# Antibody Fv designs against a bacterial thioredoxin-like fold domain-containing protein

Target sequence: MKIEVLGPGCKRCDQLYDNVKSAILGDEGATGIHLEKINDIHYFAKMGVFMTPGLIINGKTVSAGKVLSVEEIKAKIKENL

Starting Fv, with the heavy chain (HC) and light chain (LC) each numbered sequentially: VH: QVQLQESGPGLVAPSQSLSITCTVSGFSLTNNYVNWVRQPPGKGLEWLGMITVDGTTFYNSALKSRLSISKDNSKSQVFLKMNSLHTDDTARYYCARKNNYALDYWGQGTTLTVSS VL: DIVLTQSPASLSASVGETVTITCRASGNDTDNFAWYQQKQGKSPQLLVYYIDDLEDGVPSRFSGSGSGTQYSLKINSLQPDDFGSYYCQHMDGGTITFGGGTKLEIK

Predicted structure:
């Protein structure tokens, strides 16, 4: 599973990244997840992310312009297993 | 220092077409989106459209059939074209930079009057 | 097609008062919400983005909030420089919608 956090390094972007890290570390079934932080506005546009932060799971944009909670992220991960 | 400056014809007759140019400085059109917004005299803001870094465009659905936005990255210019002008298209026309959050820098605007 | 209902359309207040301007969005629950100030004869200026984040240089007496589809801008302890028009903004996908505006006048 590949998870990408899209943003220029803003406060909300860093919060989302930290929440994703917490969701992965707190889930026994989360082995083999590759987490990446992306700062490329051309990639944001390609993925339809016009307001950051963005969250991409396995090439699918699951959120944009919102800081998801750890619980919401765990739910998104399970939906995309 | 980020700047946007609009330039347009000022006065245009009904049924003609409008072309307004936004010239930008202090940032690159390859890394920033640009939006067009208008304001009729004494009225509120109306979003017209946006052009993204890769040239994809979005338009106000009510005006979509009459609008075209394009850009020239090398000239640092964004273009707004509007066809079939009416007198109620009389407004101040702004271009504005979109960062990842909102419209953070605005031009001073240019006034268009549509009158016979 | 998002509709933003901004209220009140006009408001009179005195220096030192606290005022609240509201917007209600039809449809989507999102953090993509901003507030702009427009002083007479000037271009709009960004005040608040992401519901409650202040743009750099904006005084802390400005604050944004939101719950569900309701959003508010609060201005504590009004100063003479705060009088003008205020607009809320919602973004959904690639499209932007503005509220109808609130003209804030000195009483």
């Amino acid at each position: 599973m590949k998870i990408e956090v899209l943003g220029p390094g803003c406060k909300r972007c860093d919060q989302l990244y930290d929440n994703v890290k917490s969701a992965i570390l707190g889930d026994e079934g989360a082995t083999g997840i590759h987490l990446e932080k992306i700062n490329d506005i051309h990639y944001f546009a390609k993925m339809g992310v016009f307001m950051t932060p963005g969250l991409i799971i396995n090439g699918k944009t699951v959120s944009a312009g919102k800081v998801l909670s750890v619980e919401e992220i765990k739910a998104k991960i399970k939906e995309n297993l | 220092q980020v700047q946007l400056q609009e330039s347009g014809p000022g006065l245009v007759a009904p049924s003609q077409s409008l072309s307004i140019t936004c010239t930008v400085s202090g940032f690159s059109l390859t890394n920033n989106y640009v939006n067009w917004v208008r304001q009729p005299p004494g009225k509120g803001l109306e979003w017209l459209g946006m052009i993204t870094v890769d040239g994809t465009t979005f338009y106000n659905s009510a005006l979509k059939s009459r609008l075209s936005i394009s850009k020239d990255n090398s000239k640092s210019q964004v273009f707004l074209k509007m066809n079939s002008l009416h007198t109620d298209d009389t407004a101040r026309y702004y271009c504005a930079r979109k960062n990842n959050y909102a419209l953070d820098y605005w031009g001073q605007g240019t006034t268009l009057t549509v009158s016979s | 097609d998002i509709v933003l209902t901004q209220s009140p359309a006009s408001l009179s207040a005195s220096v030192g008062e606290t005022v609240t301007i509201t917007c209600r969005a039809s449809g989507n629950d999102t953090d993509n919400f901003a507030w702009y100030q427009q002083k007479q004869g000037k271009s709009p200026q960004l005040l608040v983005y992401y519901i409650d984040d202040l743009e750099d240089g904006v005084p802390s007496r400005f604050s944004g909030s939101g719950s569900g589809t309701q959003y508010s801008l609060k201005i504590n302890s009004l100063q003479p420089d705060d009088f003008g028009s205020y607009y809320c903004q919602h973004m959904d996908g690639g499209t932007i919608t503005f509220g109808g505006g609130t003209k804030l006048e000195i009483k």

Every structure and every effect on binding described here comes from computation rather than experiment.

## The light-chain loops and HC CDR3

LC Thr30→Ser appears beneficial to predicted binding. The threonine in CDR1 has no steady contact with the target, and the serine only grazes target Ala64 and Gly65. Elsewhere, HC Met50 comes to rest against target Phe50, while LC Tyr50 gives up hydrogen bonds to target Arg12 and Thr52. Removing a methyl group may let the binder settle differently, though the serine's own contacts do not explain the gain. This mutant replaces the starting design as the parent, the design on which further edits are made.

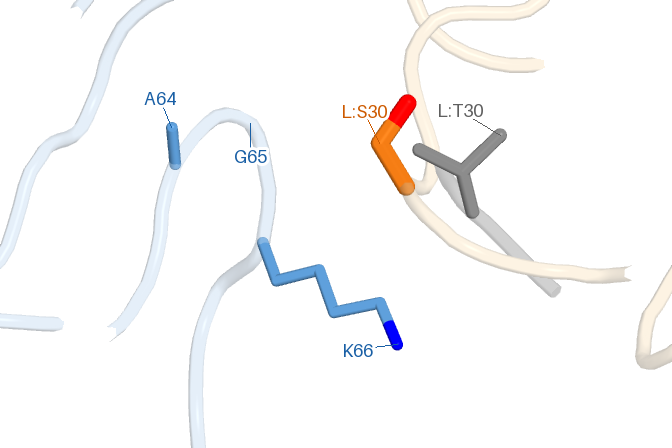
LC Thr30→Ser beside target Ala64, Gly65 and Lys66, with the old side chain in gray, the new one in orange and target residues in blue. Only one of the repeated predictions is pictured each time, with dashes for its possible hydrogen bonds; the text goes by what most predictions agree on, which may be fewer bonds.

The binder bearing HC Asn100→Gln, LC Asn32→Leu and LC Met91→Trp is predicted to stick far less well than the parent. HC Gln100 reaches target Phe44 but lacks the asparagine's backbone hydrogen bond with target Thr52. LC Leu32 cannot keep the hydrogen bond to target Gly65, and LC Trp91 spreads from target Met51 onto Phe50, whose backbone bond with HC Lys98 disappears. Added bulk may disturb this polar network, but no single edit can be blamed.

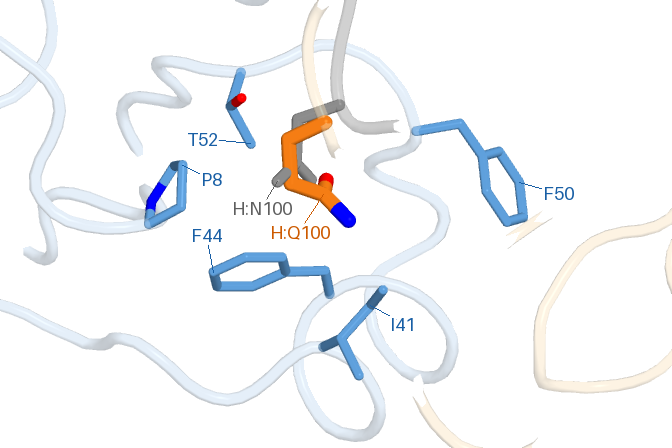
HC Asn100→Gln with target Pro8, Ile41, Phe44, Phe50 and Thr52.

Relative to the parent, LC Tyr50→Lys greatly weakens the predicted association. The CDR2 tyrosine lies against target Arg12 and Gly65, whereas the mutant cannot be placed reliably, so its contacts are unknown. A plausible cause is repulsion from a new positive charge near target Arg12 and Lys66.

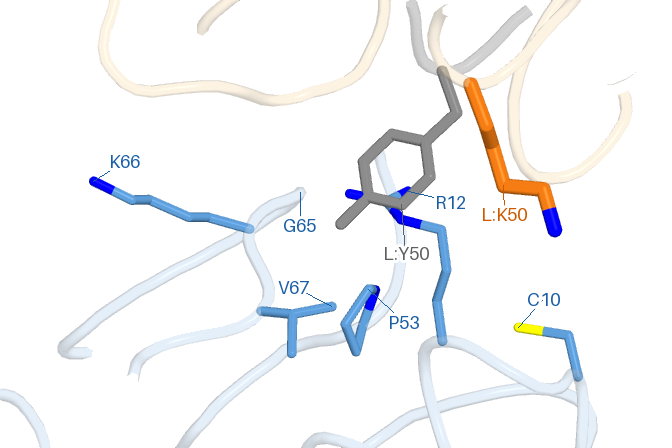
LC Tyr50→Lys with target Arg12, Pro53, Gly65 and Lys66.

The predicted effect of HC Thr30→Gln, HC Asn100→Met and LC Met91→Ile is that binding gets neither stronger nor weaker. HC Gln30 keeps the hydrogen bond to target His42, which uses the binder's backbone, and LC Ile91 still touches target Met51. HC Met100 retains the backbone bond with target Thr52 and trades target Pro8 for a hydrophobic patch of Ile41, Phe44, Phe50 and Met51. HC Met50, meanwhile, leaves target Phe50. The broader packing brings no net gain in this combination, and the parent stays.

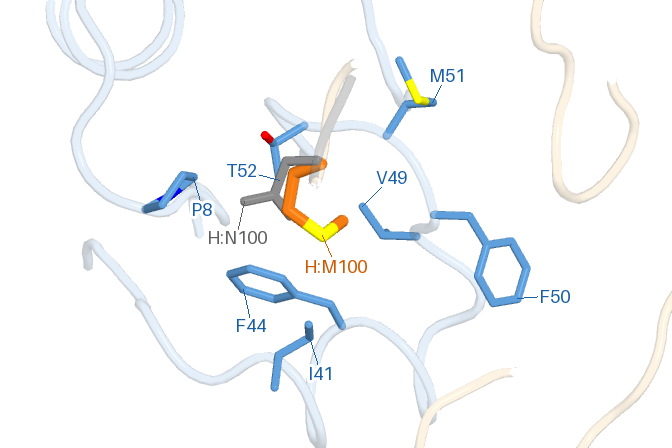
HC Asn100→Met among target Ile41, Phe44, Phe50, Met51 and Thr52.

## Around target Phe50 and the neighboring helix

If you make LC Gly93→Phe, predicted binding goes down. The glycine in CDR3 only brushes target Phe50, and the phenylalanine does no more despite its size. The contacts offer no explanation, although the loop may depend on glycine's backbone freedom.

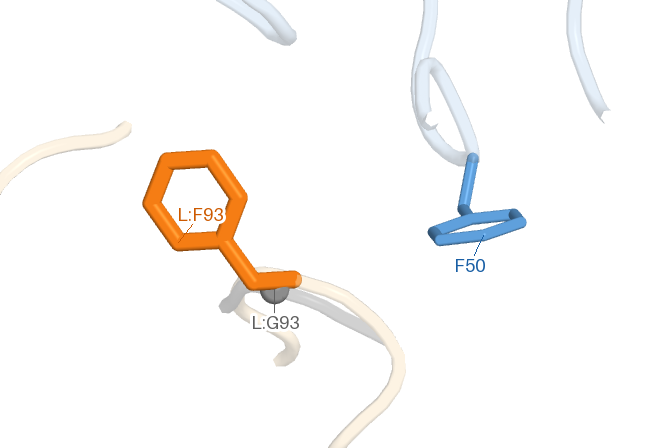
LC Gly93→Phe near target Phe50.

The mutant with HC Asn31→Gln, HC Tyr33→Val and HC Asp54→Asn underperforms the parent in modelled binding. HC Gln31 turns a faint contact into a hydrogen bond with target His42, and HC Asn54 stays at the fringe of target Ala45 and Lys46. The CDR1 ring of HC Tyr33 packs against target Ile41 and Phe50, but valine holds neither. That lost reach is the likeliest cost, although it is not tested alone.

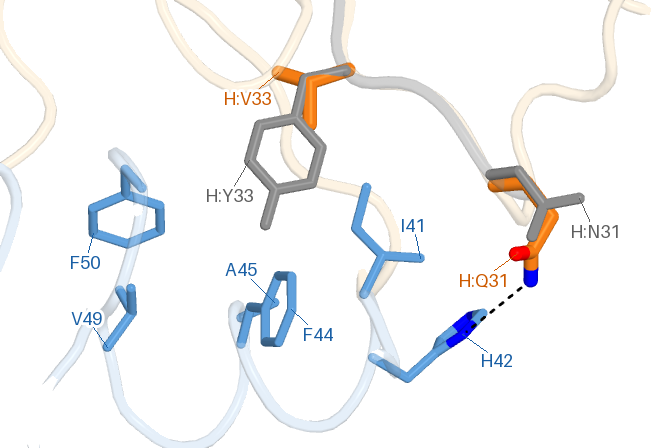
HC Tyr33→Val and HC Asn31→Gln with target Ile41, His42, Ala45 and Phe50.

HC Thr52→His appears detrimental to binding in the model. The CDR2 histidine keeps the threonine's contact with target Phe50 and adds target Ala45, but HC Tyr33 and HC Met50 both lose their packing on that phenylalanine. The larger ring probably crowds its neighbors, so an extra contact for one residue comes at the expense of the cluster.

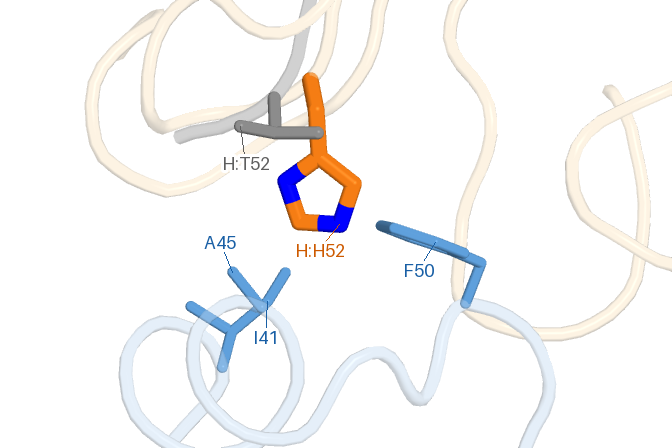
HC Thr52→His with target Ile41, Ala45 and Phe50.

## The face bearing target Arg12 and Gly65

The binder bearing LC Tyr50→Gln is expected to stick about as well as the parent. Glutamine loses the packing on target Gly65 but still lies against target Arg12, hydrogen-bonding to it through the binder's backbone and also to the backbone of target Thr52. LC Asp31 gains a salt bridge with the same arginine. A neutral polar side chain can evidently stand in for the ring, which supports charge as the problem with lysine. The parent keeps its tyrosine.

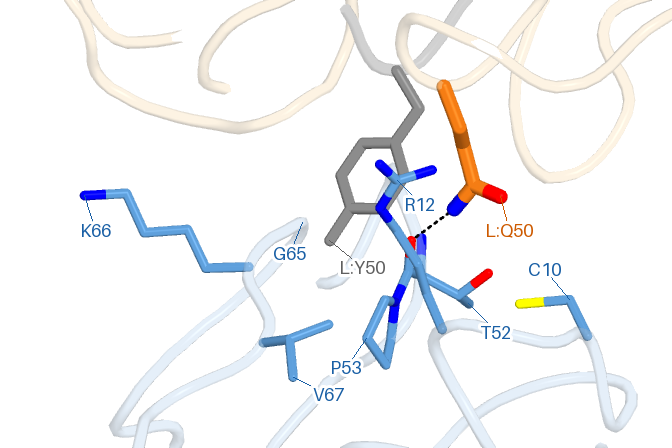
LC Tyr50→Gln with target Arg12, Thr52, Pro53 and Gly65.

Relative to the parent, HC Lys98→Val, LC Asp31→Trp and LC Asn32→Tyr sharply weaken the predicted association. In the parent, HC Lys98 hydrogen-bonds to the backbone of target Phe50, both LC residues bond to the backbone of target Gly65, and LC Asn32 also packs on target Met51. No trustworthy pose emerges for the mutant. Valine cannot make the lysine's bond, and the new rings may not fit so close to the target backbone, but either explanation is conjecture.

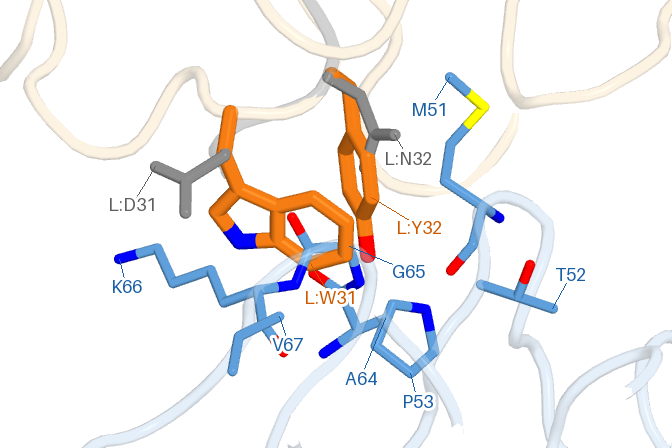
LC Asn32→Tyr and LC Asp31→Trp, laid onto the parent's pose, with target Met51, Gly65 and Lys66.

## The CDR3 loops over target Phe50 and Met51

The effect of HC Lys98→Phe, LC Gly93→Asp and LC Gly94→Asn is that predicted binding gets weaker. HC Phe98 merely skims target Phe50, and HC Asn100 takes over the hydrogen bond to its backbone. LC Asp93 shifts to a faint contact with target Met51, LC Asn94 packs on target Phe50, and HC Tyr101 loses target Cys10. Losing the lysine or stiffening the glycine pair could each account for the decline.

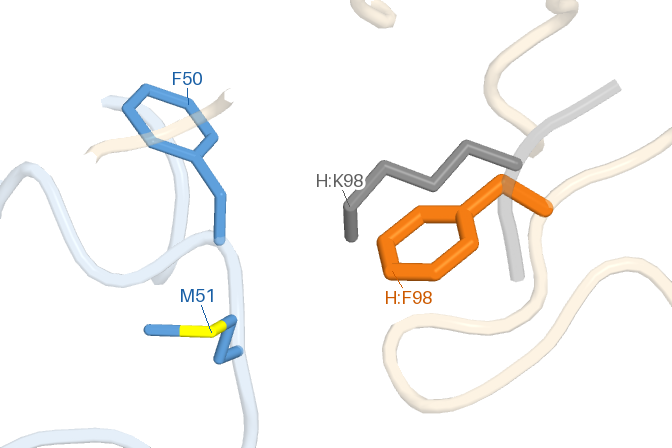
HC Lys98→Phe with target Phe50 and Met51.

If you make LC Gly94→Thr, predicted binding stays put. Threonine packs against target Phe50, which glycine hardly reaches, and LC Ser30 picks up target Met51, while HC Met50 lets go of target Phe50. These changes may simply cancel. The position has room for a small side chain, but the edit is not carried forward.

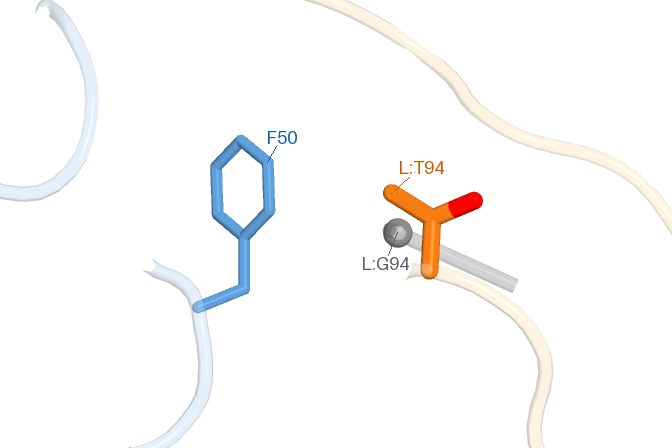
LC Gly94→Thr beside target Phe50.

The mutant with HC Ala102→Val, LC Tyr50→Trp and LC Gly94→Leu falls short of the parent in computed binding. HC Val102 loses the alanine's light touch on target Met51. LC Trp50 stays on target Arg12 and exchanges target Gly65 for Pro53, and LC Leu94 packs on target Phe50 as HC Met50 again withdraws. All three side chains grow, but the contacts do not reveal which one costs.

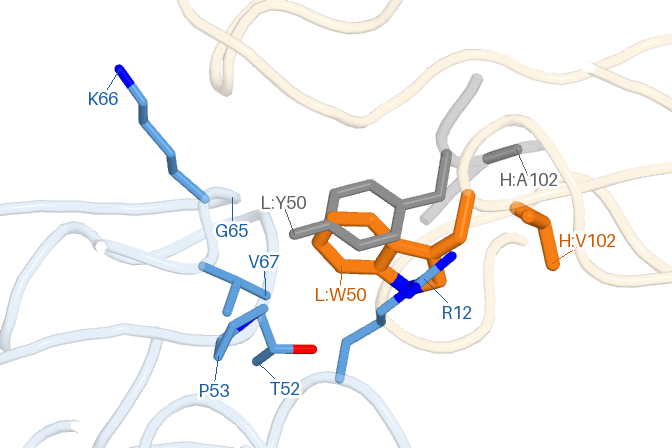
LC Tyr50→Trp and HC Ala102→Val with target Arg12, Thr52, Pro53 and Gly65.

## The hydrophobic patch and its rim

Together, HC Asn100→Phe, LC Ser30→Thr and LC Gly94→Thr appear detrimental to predicted binding. HC Phe100 keeps target Pro8 and Thr52 and adds Ile41 and Phe44, but loses the backbone bond with target Thr52. LC Thr30 packs on target Met51 and LC Thr94 on target Phe50, which HC Met50 leaves. The edit at LC 30 undoes an earlier gain, so this result says little about the phenylalanine itself.

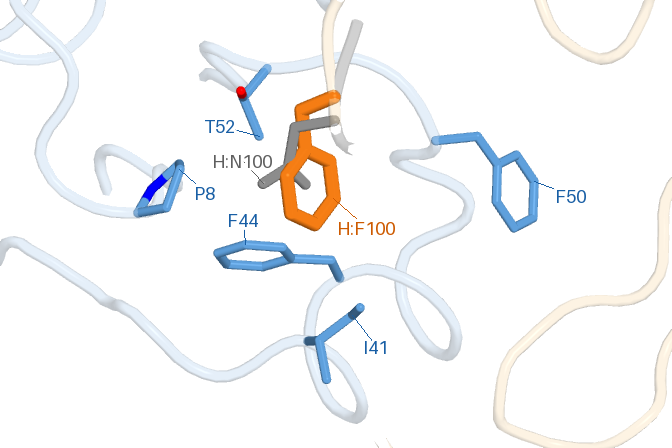
HC Asn100→Phe with target Pro8, Ile41, Phe44, Phe50 and Thr52.

The binder bearing HC Tyr33→Phe, HC Asn100→Phe and LC Asn32→Val is predicted to stick better than the parent. HC Phe33 holds target Ile41 and Phe50 without the hydroxyl. This time HC Phe100 leaves target Pro8 and lies across Ile41, Phe44, Phe50, Met51 and Thr52, again without the backbone bond. LC Val32 drops the hydrogen bond to target Gly65 but still packs there and on target Met51, now joined by LC Ser30. Better burial of the nonpolar surface probably outweighs the lost bonds, though the credit belongs to the set. This mutant becomes the parent.

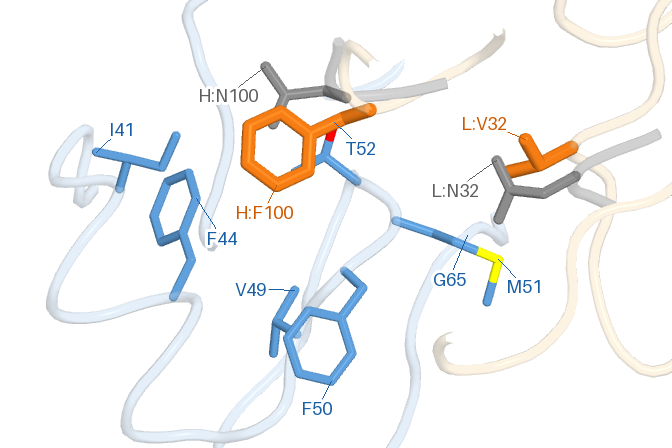
HC Asn100→Phe and LC Asn32→Val with target Ile41, Phe44, Phe50, Met51 and Gly65.

Relative to that parent, HC Asp54→Asn, HC Phe58→His and LC Asn28→Tyr strengthen the predicted association. HC Asp54 only grazes target Ala45, whereas asparagine hydrogen-bonds to both the backbone and side chain of target His42. HC His58 keeps the contact with target Phe50, LC Tyr28 remains peripheral to target Lys66, and HC Phe33 gains target Ala45. An amide can donate hydrogen bonds where a carboxylate cannot, making HC Asn54 a plausible contributor. It made no such bonds alongside HC Val33, however, so its value probably depends on context. All three edits pass into the new parent.

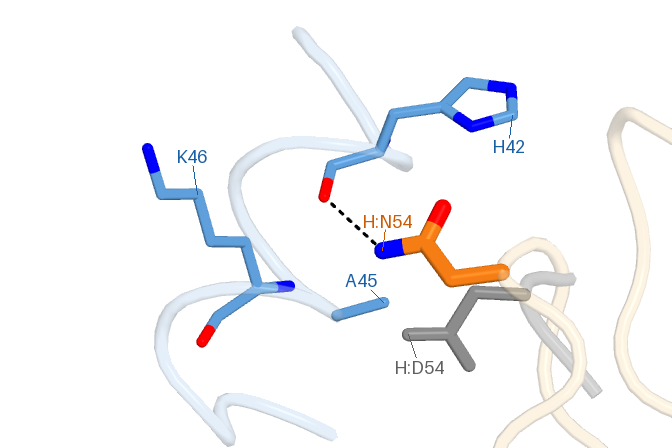
HC Asp54→Asn with target His42, Ala45 and Lys46.

The expected effect of HC Phe33→Leu, HC Tyr101→Met and LC Tyr28→Phe is that binding gets much weaker. HC Leu33 loses the ring's packing on target Ile41 and Ala45 and scarcely reaches Phe50. HC Met101 loses the tyrosine's faint contacts with target Cys10 and Thr52, while LC Phe28 packs more closely on target Lys66. As with valine, an aliphatic residue at HC 33 fails to span the site, which suggests that it needs a ring, though the other edits may contribute.

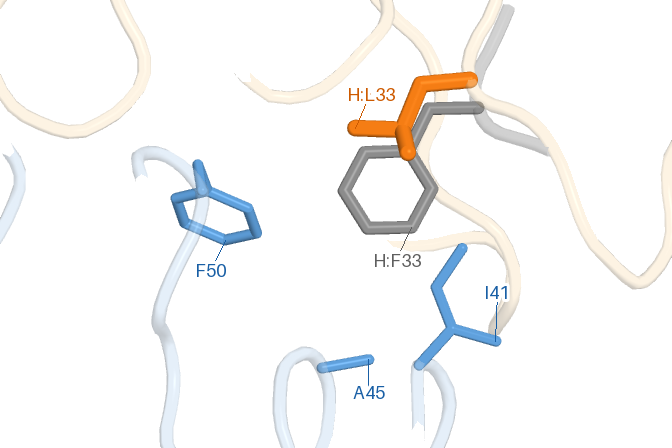
HC Phe33→Leu with target Ile41, Ala45 and Phe50.

If you make HC Phe100→Ile, LC Ser30→Asn and LC Gly94→Val, predicted binding goes down. HC Ile100 keeps target Phe44 and Thr52 but no longer reaches Ile41 or Met51. LC Asn30 preserves the contacts with target Met51 and Gly65, LC Val94 packs on target Phe50, and HC Asn31 gains a hydrogen bond to target His42. Thinner coverage of the patch is a reasonable but unproven cause, and the parent stands.

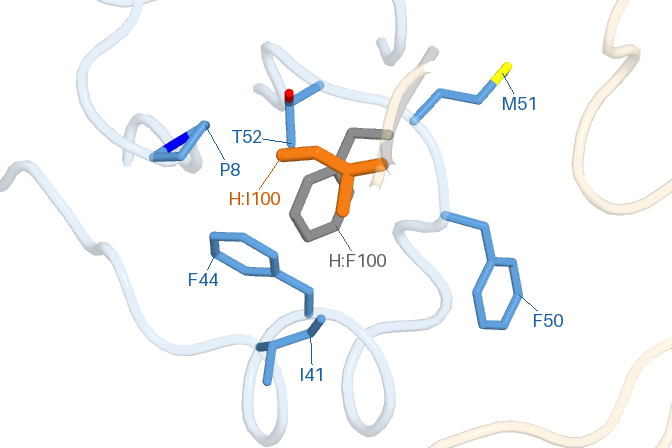
HC Phe100→Ile with target Ile41, Phe44, Met51 and Thr52.

## The interface as a whole

The best design carries HC Tyr33→Phe, Asp54→Asn, Phe58→His and Asn100→Phe, together with LC Asn28→Tyr, Thr30→Ser and Asn32→Val. Its interface is confidently modelled, and it is predicted to bind far better than the starting design.

Final sequence: VH: QVQLQESGPGLVAPSQSLSITCTVSGFSLTNNFVNWVRQPPGKGLEWLGMITVNGTTHYNSALKSRLSISKDNSKSQVFLKMNSLHTDDTARYYCARKNFYALDYWGQGTTLTVSS VL: DIVLTQSPASLSASVGETVTITCRASGYDSDVFAWYQQKQGKSPQLLVYYIDDLEDGVPSRFSGSGSGTQYSLKINSLQPDDFGSYYCQHMDGGTITFGGGTKLEIK

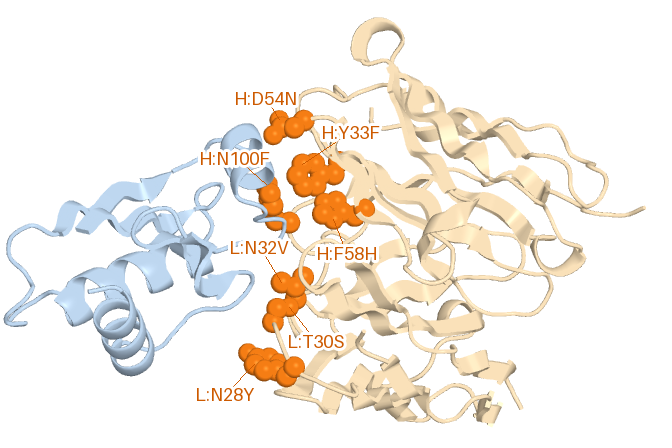
The whole final complex, with the target in pale blue, the binder in pale orange and side chains that differ from the start as orange spheres.

The predictions favor a binder that covers target Ile41, Phe44, Phe50 and Met51 with well-fitted hydrophobic side chains. That means an aromatic ring at HC 33 and, in the right company, phenylalanine at HC 100. A compact HC Thr52 leaves room for HC Met50 and His58 around target Phe50, while LC Ser30, Val32 and Met91 meet target Met51. Of the retained edits, only the serine is supported by a test on its own.

Around this core, the favored design pairs HC Lys98 with the backbone of target Phe50, HC Thr30 and Asn54 with target His42, and LC Asp31 with the backbone of target Gly65. Target Arg12 is served by acidic LC Asp53 and a neutral residue at LC 50, either tyrosine or glutamine.

The clearest things to avoid are a positive charge at LC 50 and a ring at HC 52 or LC 93. Evidence from combined edits also argues against an aliphatic residue at HC 33, replacing HC Lys98, and large rings at LC 31 and 32. Extra packing on target Phe50 from LC 94 never accompanies a predicted gain, so a new contact is best judged together with what its neighbors lose.